Student: The target is the transcriptional repressor CopY from Planctomycetia: MPPNSQQLSDAESDVLKTLWRLGPSTARQINEDLQQQGQTWAHTTVLTLLQRLEAKQCVHIDKSSFAHIFRPAVTRDKLLRGRVTDLIENFCDGAASPMLQALVKGHRFSDDEIAQFRDLLDKLEQRGKRTQD

The starting binder is this nanobody: QVQLVESGGGLVQAGGSLRLSCAASGSISSFSLEGWYRQAPGKQRELVATITSNGIPEYADSVKGRFTISRDNAKNTVYLQMNSLKPEDTAVYYCRHRFYSGPDVYDYWGQGTQVTVSS

Computed backbone of the complex, before any changes:
């Protein structure tokens, strides 16, 4: 089965992260920022990556001016939620618990992150109680 | 709603310098592109320079090396430093805030400031 638009190469991910940082930008502005981050790609390579991201619905192109303006079509949060859902469906048989256990066991959490998780779990528990009324 | 106020235009002799300012009031989204445009009489409005939120500029070929765009995010202000001015730079200069909302594109323009370069 060929990969769908949700699979990004490392290079494509780097370009998308740049757009999340810059907002709407020309390809030249995107490549300037990539060079400041240590990438050495040609301008044509950046254009190719942007076209691939547009085909994967990760980038919008505003063609209404001489220099095309590129912007993200998805937020980081939306992309992350989509990838987590795919992992749950593909490797966890639709159950979230194996994914959550893997995350907890494989990652060190700061005290602030633990507090955030407790808050999220409390909110999730409240939603469950409201549906049983 | 964003309101944009340009200032700094005027009459200057060829070879001189001017600094334009564009102050924004209201909420400015980090998902906007800031820029300067100009329009000479009888001509289409043309892009002069843009700047990203983290300060990466881009210039039209006709002004490259002579003009510098910059921003002060604390003041919500974008600047255009214009050096080595030529009579061909004579135009009304507009700042522009382009905002994107889903498929829609919204442009906010200032009223413009006249720049006149005499020979």
């Amino acid at each position: 089965m060929p990969p769908n638009s949700q699979q990004l190469s490392d290079a494509e991910s780097d370009v998308l992260k740049t757009l999340w940082r810059l907002g709407p930008s020309t390809a030249r502005q995107i490549n300037e920022d990539l060079q400041q981050q240590g990438q050495t790609w040609a301008h044509t390579t950046v254009l190719t990556l942007l076209q691939r991201l547009e085909a994967k619905q990760c980038v919008h192109i505003d063609k209404s001016s001489f220099a095309h303006i590129f912007r993200p079509a998805v937020t980081r949060d939306k992309l992350l939620r989509g990838r987590v859902t795919d992992l749950i469906e593909n490797f966890c048989d639709g159950a979230a618990s194996p994914m959550l256990q893997a995350l907890v066991k494989g990652h060190r959490f700061s005290d602030d992150e633990i507090a955030q998780f407790r808050d999220l779990l409390d909110k999730l528990e409240q939603r469950g109680k409201r549906t049983q009324d | 709603q964003v309101q944009l106020v340009e200032s700094g235009g005027g009459l200057v002799q060829a070879g001189g310098s001017l600094r334009l300012s564009c102050a924004a009031s209201g909420s400015i989204s980090s998902f906007s592109l800031e820029g300067w445009y100009r329009q000479a009489p009888g001509k289409q409005r043309e892009l002069v320079a843009t700047i990203t939120s983290n300060g990466i500029p881009e210039y039209a070929d006709s002004v490259k090396g002579r003009f510098t765009i910059s921003r002060d995010n604390a003041k919500n202000t974008v600047y255009l430093q214009m050096n080595s001015l030529k009579p061909e730079d004579t135009a009304v200069y507009y700042c522009r805030h382009r905002f994107y909302s889903g498929p829609d594109v919204y442009d906010y323009w200032g009223q413009g400031t006249q720049v006149t370069v005499s020979s």

How does it sit?

Tutor: Mainly through CDR2 and CDR3. Numbering each chain sequentially, without an antibody scheme, CDR2 lies against the target's L22, T26, R28, Q29 and E32, while CDR3 reaches the strand residues D62, I69 and R71. The target's loop residue P24 meets both CDR1 and CDR3. Every structure and binding outcome here is computed, with no affinity measurement behind it.

Student: The first change is S to E at position 53 in CDR2, where serine hydrogen-bonds to the backbone of the target's L22. What happens?

Tutor: Predicted binding stays about level, so the starting design remains the running best. E53 bonds to L22 backbone to backbone, a link that needs no particular side chain, which may explain the tolerance.

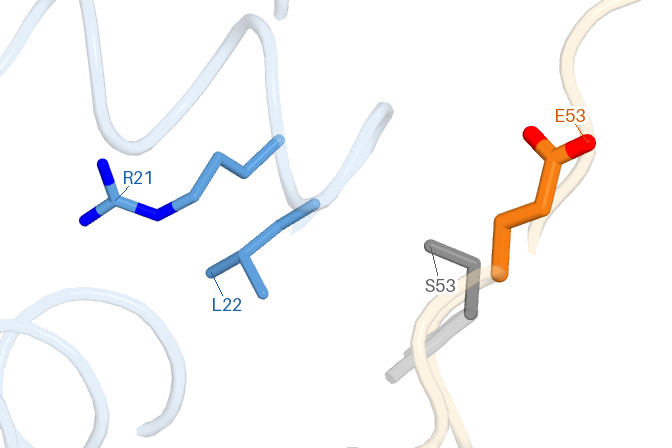
S to E at position 53 near the target's R21 and L22, with the old side chain gray, the new one orange and target residues blue. Each close-up shows one of several predicted models, with close polar atoms joined by dashes; the discussion ignores those that don't recur across predictions.

Student: What about Y to E at position 100? This CDR3 tyrosine rests against the target's P24, D62, I69 and R71 and hydrogen-bonds to D62.

Tutor: That is predicted to weaken binding, and no reliable placement emerges. Glutamate probably suffers from bringing negative charge near D62 while giving up nonpolar surface.

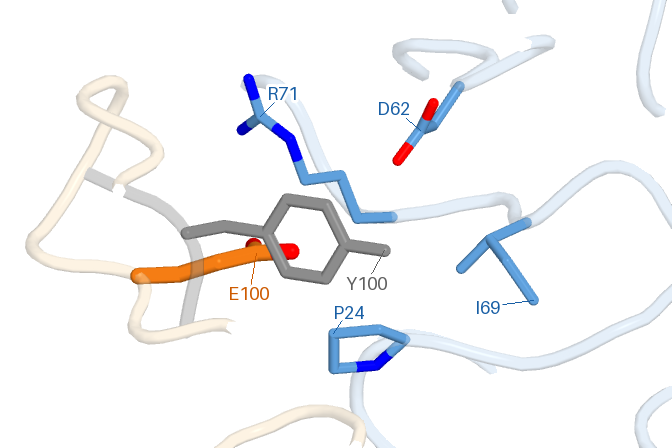
Y to E at position 100, with the target's P24, D62, I69 and R71.

Student: In CDR1, L33 packs against the target's P24 and I69. How does L to V at position 33 fare?

Tutor: Valine is predicted to weaken binding, leaving the docking uncertain. It is shorter than leucine and may not reach across that hydrophobic patch.

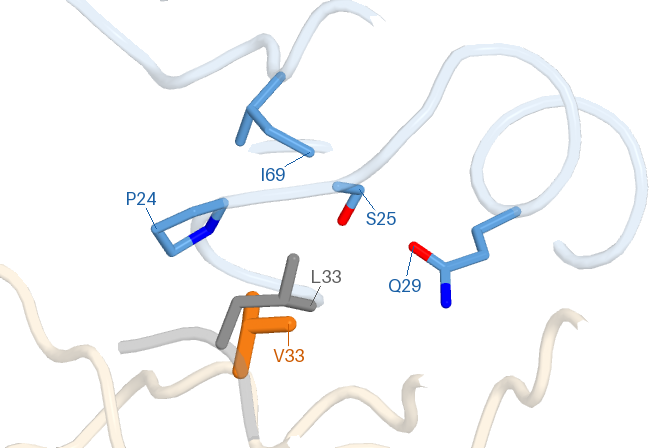
L to V at position 33, overlaid on the earlier pose, with the target's P24, S25, Q29 and I69.

Student: And Y to K at position 100, replacing the ring that lies on P24, D62, I69 and R71?

Tutor: This variant is predicted to weaken binding and has no dependable pose. Lysine could pair with D62 but would also approach the positive R71, so this mixed surface may suit neither charge.

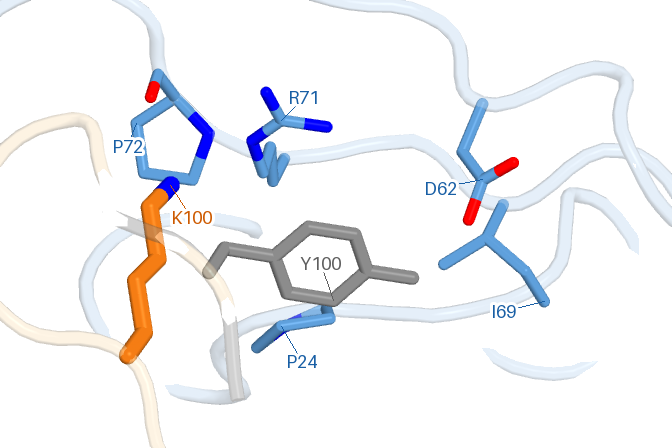
Y to K at position 100, overlaid on the earlier pose, with the target's P24, D62, I69, R71 and P72.

Student: What does Y to V at position 100 do to those same contacts?

Tutor: It is predicted to strengthen binding and becomes the running best. V100 packs on R71, and the pose shifts: the binder's R98 settles against the target's P24 and I69, and V105 against R71. The hydrogen bonds from R98 to the target's S64 and from G102's backbone to R71 disappear. A small, uncharged side chain apparently lets CDR3 seat itself better.

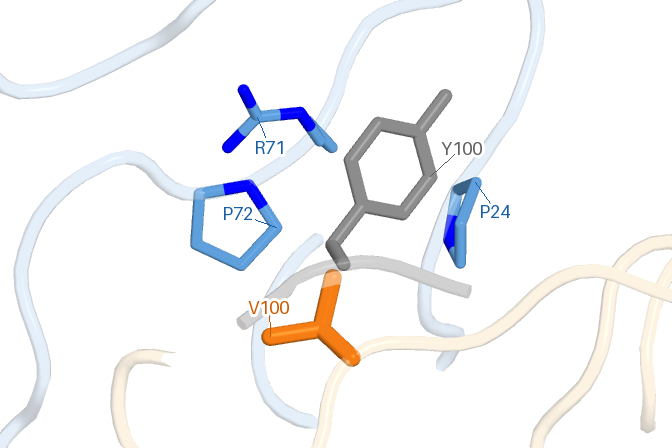
Y to V at position 100, with the earlier binder overlaid on the variant's pose beside the target's P24, R71 and P72.

Student: With V100 in place, what about L to Y at position 33, where leucine still touches P24 and I69?

Tutor: Tyrosine is predicted to weaken binding sharply, with no trustworthy arrangement of the complex. Its ring may be too bulky for leucine's space.

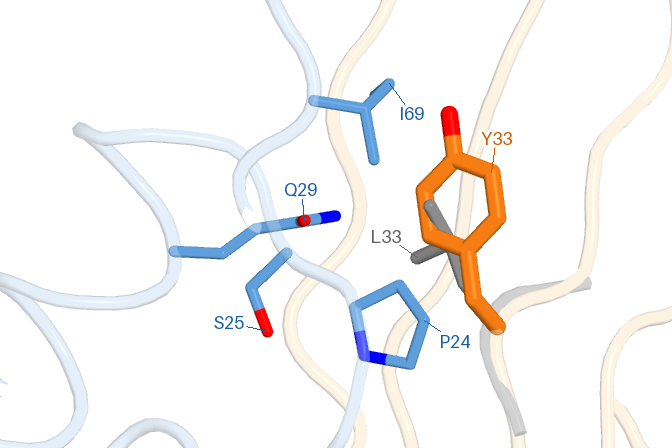
L to Y at position 33, overlaid on the earlier pose, with the target's P24, S25, Q29 and I69.

Student: And L to I at position 33, against the same pair?

Tutor: Even this isomer is predicted to weaken binding greatly, and its placement is unresolved. Like valine, isoleucine branches next to the backbone, which suggests that shape matters here as well as hydrophobicity.

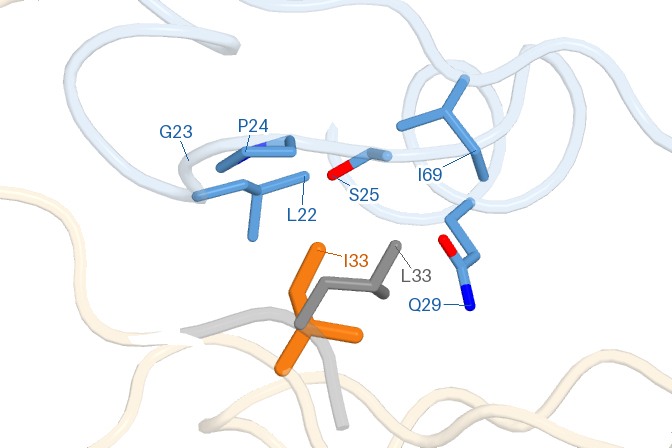
L to I at position 33, with target residues including P24, S25, Q29 and I69.

Student: The binder's P103 in CDR3 only grazes the target's T75. What comes of P to R at position 103?

Tutor: The change is predicted to weaken binding severely, without a convincing pose. So slight a contact does not explain that, though arginine might be repelled by the target's nearby R76 and K78.

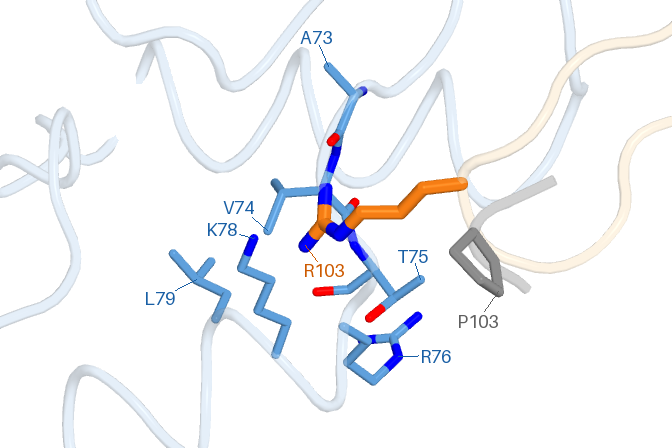
P to R at position 103, overlaid on the earlier pose, with target residues including T75, R76 and K78.

Student: In CDR2, T52 leans on the target's helix residue Q29. How about T to Y at position 52?

Tutor: It is predicted to weaken binding by a wide margin, and the nanobody finds no clear seat. There is probably too little room for a ring between CDR2 and the helix.

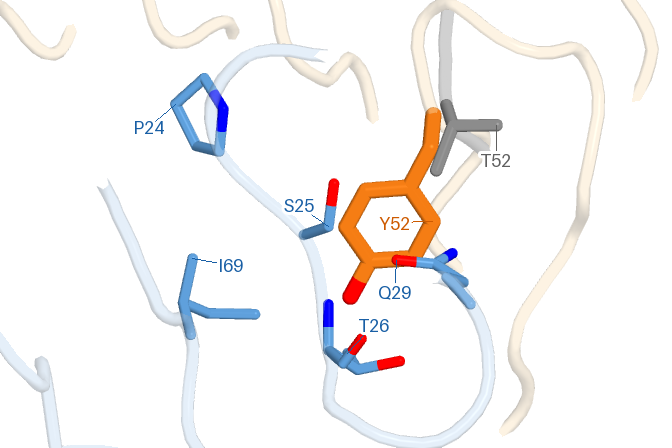
T to Y at position 52, overlaid on the earlier pose, with target residues including P24, T26 and Q29.

Student: What of P to T at position 57, a CDR2 residue that just brushes Q29?

Tutor: Threonine is predicted to weaken binding markedly, and the pose becomes doubtful. The contacts offer little explanation; proline's rigid ring may help hold CDR2 in shape.

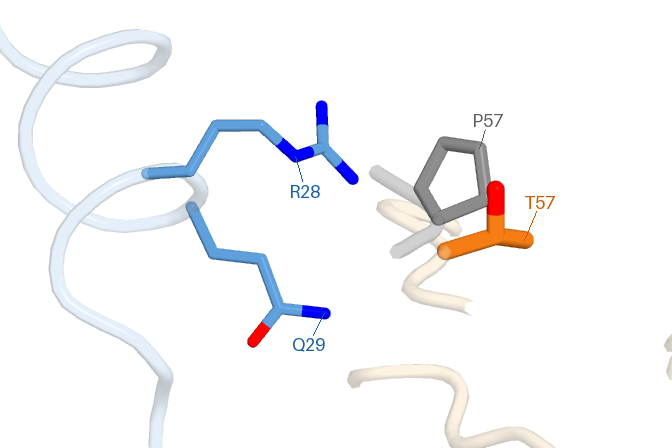
P to T at position 57, with the target's R28 and Q29.

Student: The binder's I51 also has only a glancing contact with Q29. What follows from I to Y at position 51?

Tutor: That is predicted to weaken binding considerably, with no credible docking. The interface does not show why. This position usually faces a nanobody's core, where tyrosine could disturb the loop's support.

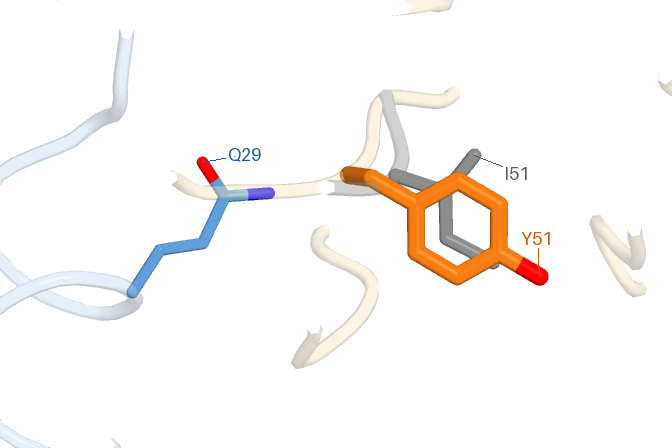
I to Y at position 51, overlaid on the earlier pose, with the target's Q29.

Student: Suppose the leucine on P24 and I69 turns polar, with L to Q at position 33?

Tutor: Glutamine is predicted to weaken binding steeply, and the binding mode is unclear. Its amide is likely a poor partner for those nonpolar side chains.

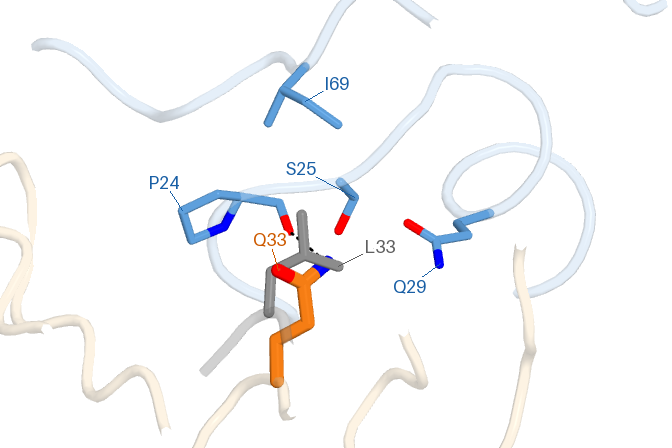
L to Q at position 33, with the target's P24, S25, Q29 and I69.

Student: In CDR3, R98 packs on P24 and I69 and forms a salt bridge with the target's D62. What about R to L at position 98?

Tutor: Leucine is predicted to strengthen binding, so it joins V100 in the running best. L98 packs on P24, and the binder's R96 now forms a salt bridge with D62. The benefit plausibly comes from placing a hydrophobic side chain on the proline while another arginine satisfies the acid.

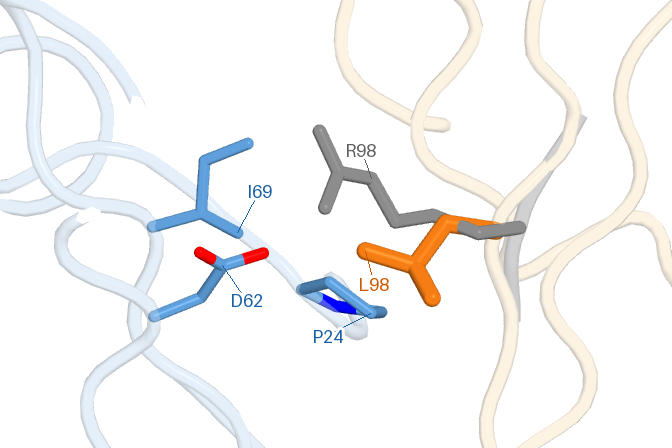
R to L at position 98, with the target's P24, D62 and I69.

Student: F31 in CDR1 skims the target's R21, L22, G23 and P24. How does F to W at position 31 do?

Tutor: Predicted binding hardly moves, and F31 stays. Tryptophan hydrogen-bonds to the backbone of R21, but a bond at the rim may be worth little more than the one to water it replaces.

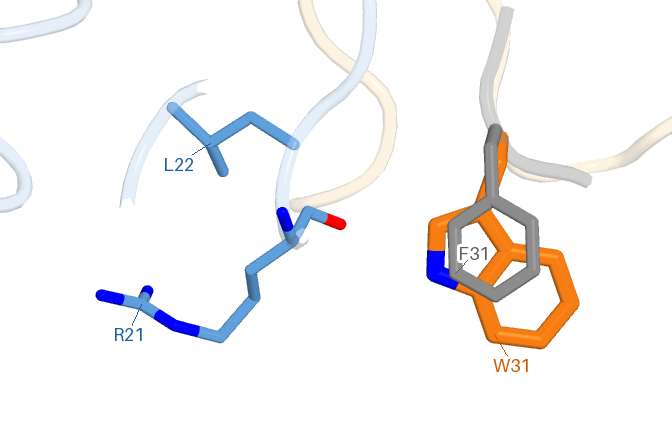
F to W at position 31, with the target's R21 and L22.

Student: And T to S at position 52, where threonine still rests on Q29?

Tutor: This is predicted to strengthen binding, and S52 enters the running best. Serine still packs on Q29, and the binder's P57 gains a backbone hydrogen bond to the target's R28. Meanwhile T50 loses its hydrogen bond to Q29, I56 its packing on D33, and E58 its salt bridge with R28. That trade does not clearly explain the gain, but removing a methyl group may ease a tight fit, consistent with the tyrosine result.

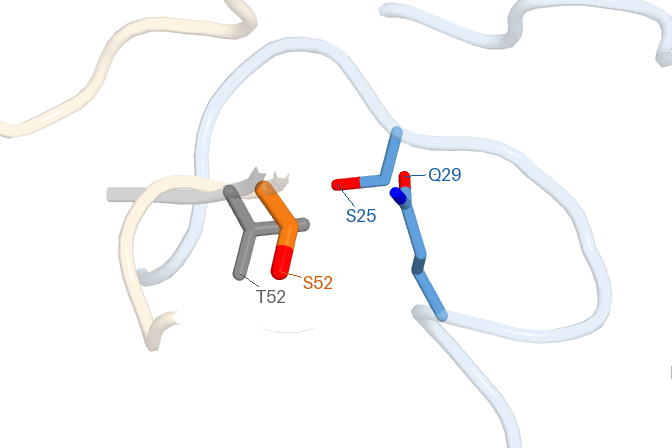
T to S at position 52, with the target's S25 and Q29.

Student: V105 in CDR3 lies against the target's R71. What about V to L at position 105?

Tutor: Binding is predicted to be much the same, so valine is kept. Leucine also packs on R71, and its extra carbon seems to add nothing useful.

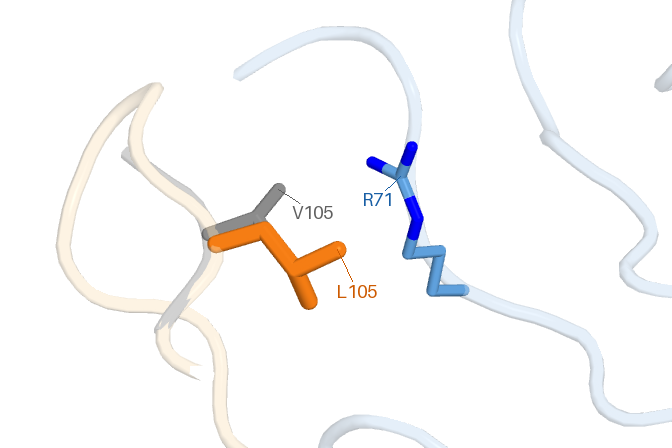
V to L at position 105, with the target's R71.

Student: P103 now packs on the target's T75. What does P to D at position 103 bring?

Tutor: There is no appreciable difference in predicted binding, and proline remains. D103 packs on the target's K78 and forms a salt bridge with it, perhaps only offsetting the lost T75 contact. A positive neighborhood would fit aspartate being tolerated where arginine is not.

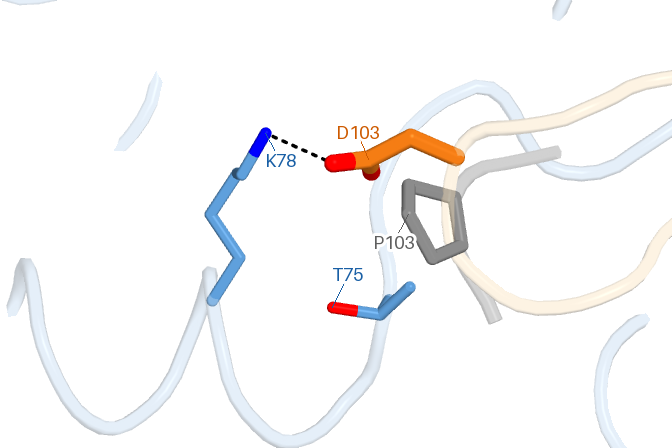
P to D at position 103, with the target's T75 and K78.

Student: L33 now touches the target's P24, S25 and I69. What happens with L to T at position 33?

Tutor: Threonine is predicted to weaken binding and is not carried forward. It keeps only the P24 contact, and although the binder's E58 regains its salt bridge with R28, that apparently cannot repay the lost packing.

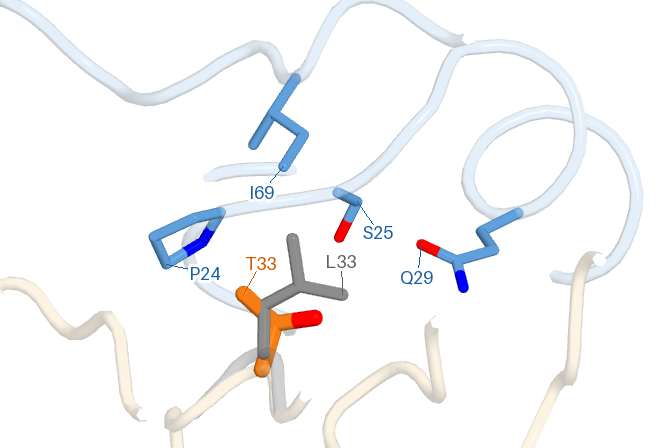
L to T at position 33, with the target's P24, S25, Q29 and I69.

Student: Which design is best overall?

Tutor: The one carrying V100, L98 and S52, which is predicted to bind far more strongly than the start, with moderate confidence in its interface: QVQLVESGGGLVQAGGSLRLSCAASGSISSFSLEGWYRQAPGKQRELVATISSNGIPEYADSVKGRFTISRDNAKNTVYLQMNSLKPEDTAVYYCRHLFVSGPDVYDYWGQGTQVTVSS

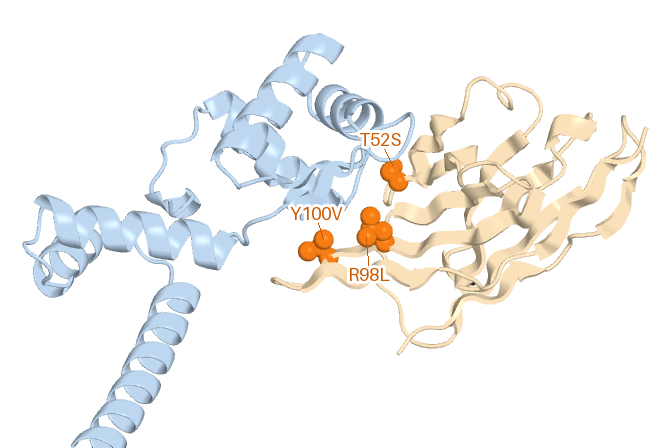
The final complex, with the target pale blue, the binder pale orange and side chains differing from the start as orange spheres.

Student: What does this target want from a binder?

Tutor: The predictions favor aliphatic side chains around the target's P24, I69 and R71: leucine at binder positions 33 and 98, valine at 100, and valine or leucine at 105, with R96 pairing with the target's D62. In CDR2 they favor a small serine at 52 against Q29, with I51 and P57 retained. That loop also hydrogen-bonds to the target's L22, T26, R28, Q29 and D33, while the framework's L47 and A60 rest on the target's F66.

They disfavor every replacement tried for L33, glutamate or lysine at 100, tyrosine at 51 or 52, threonine at 57 and arginine at 103. Positions 31 and 53 appear more forgiving, and a new hydrogen bond or salt bridge at the rim does not by itself improve predicted binding.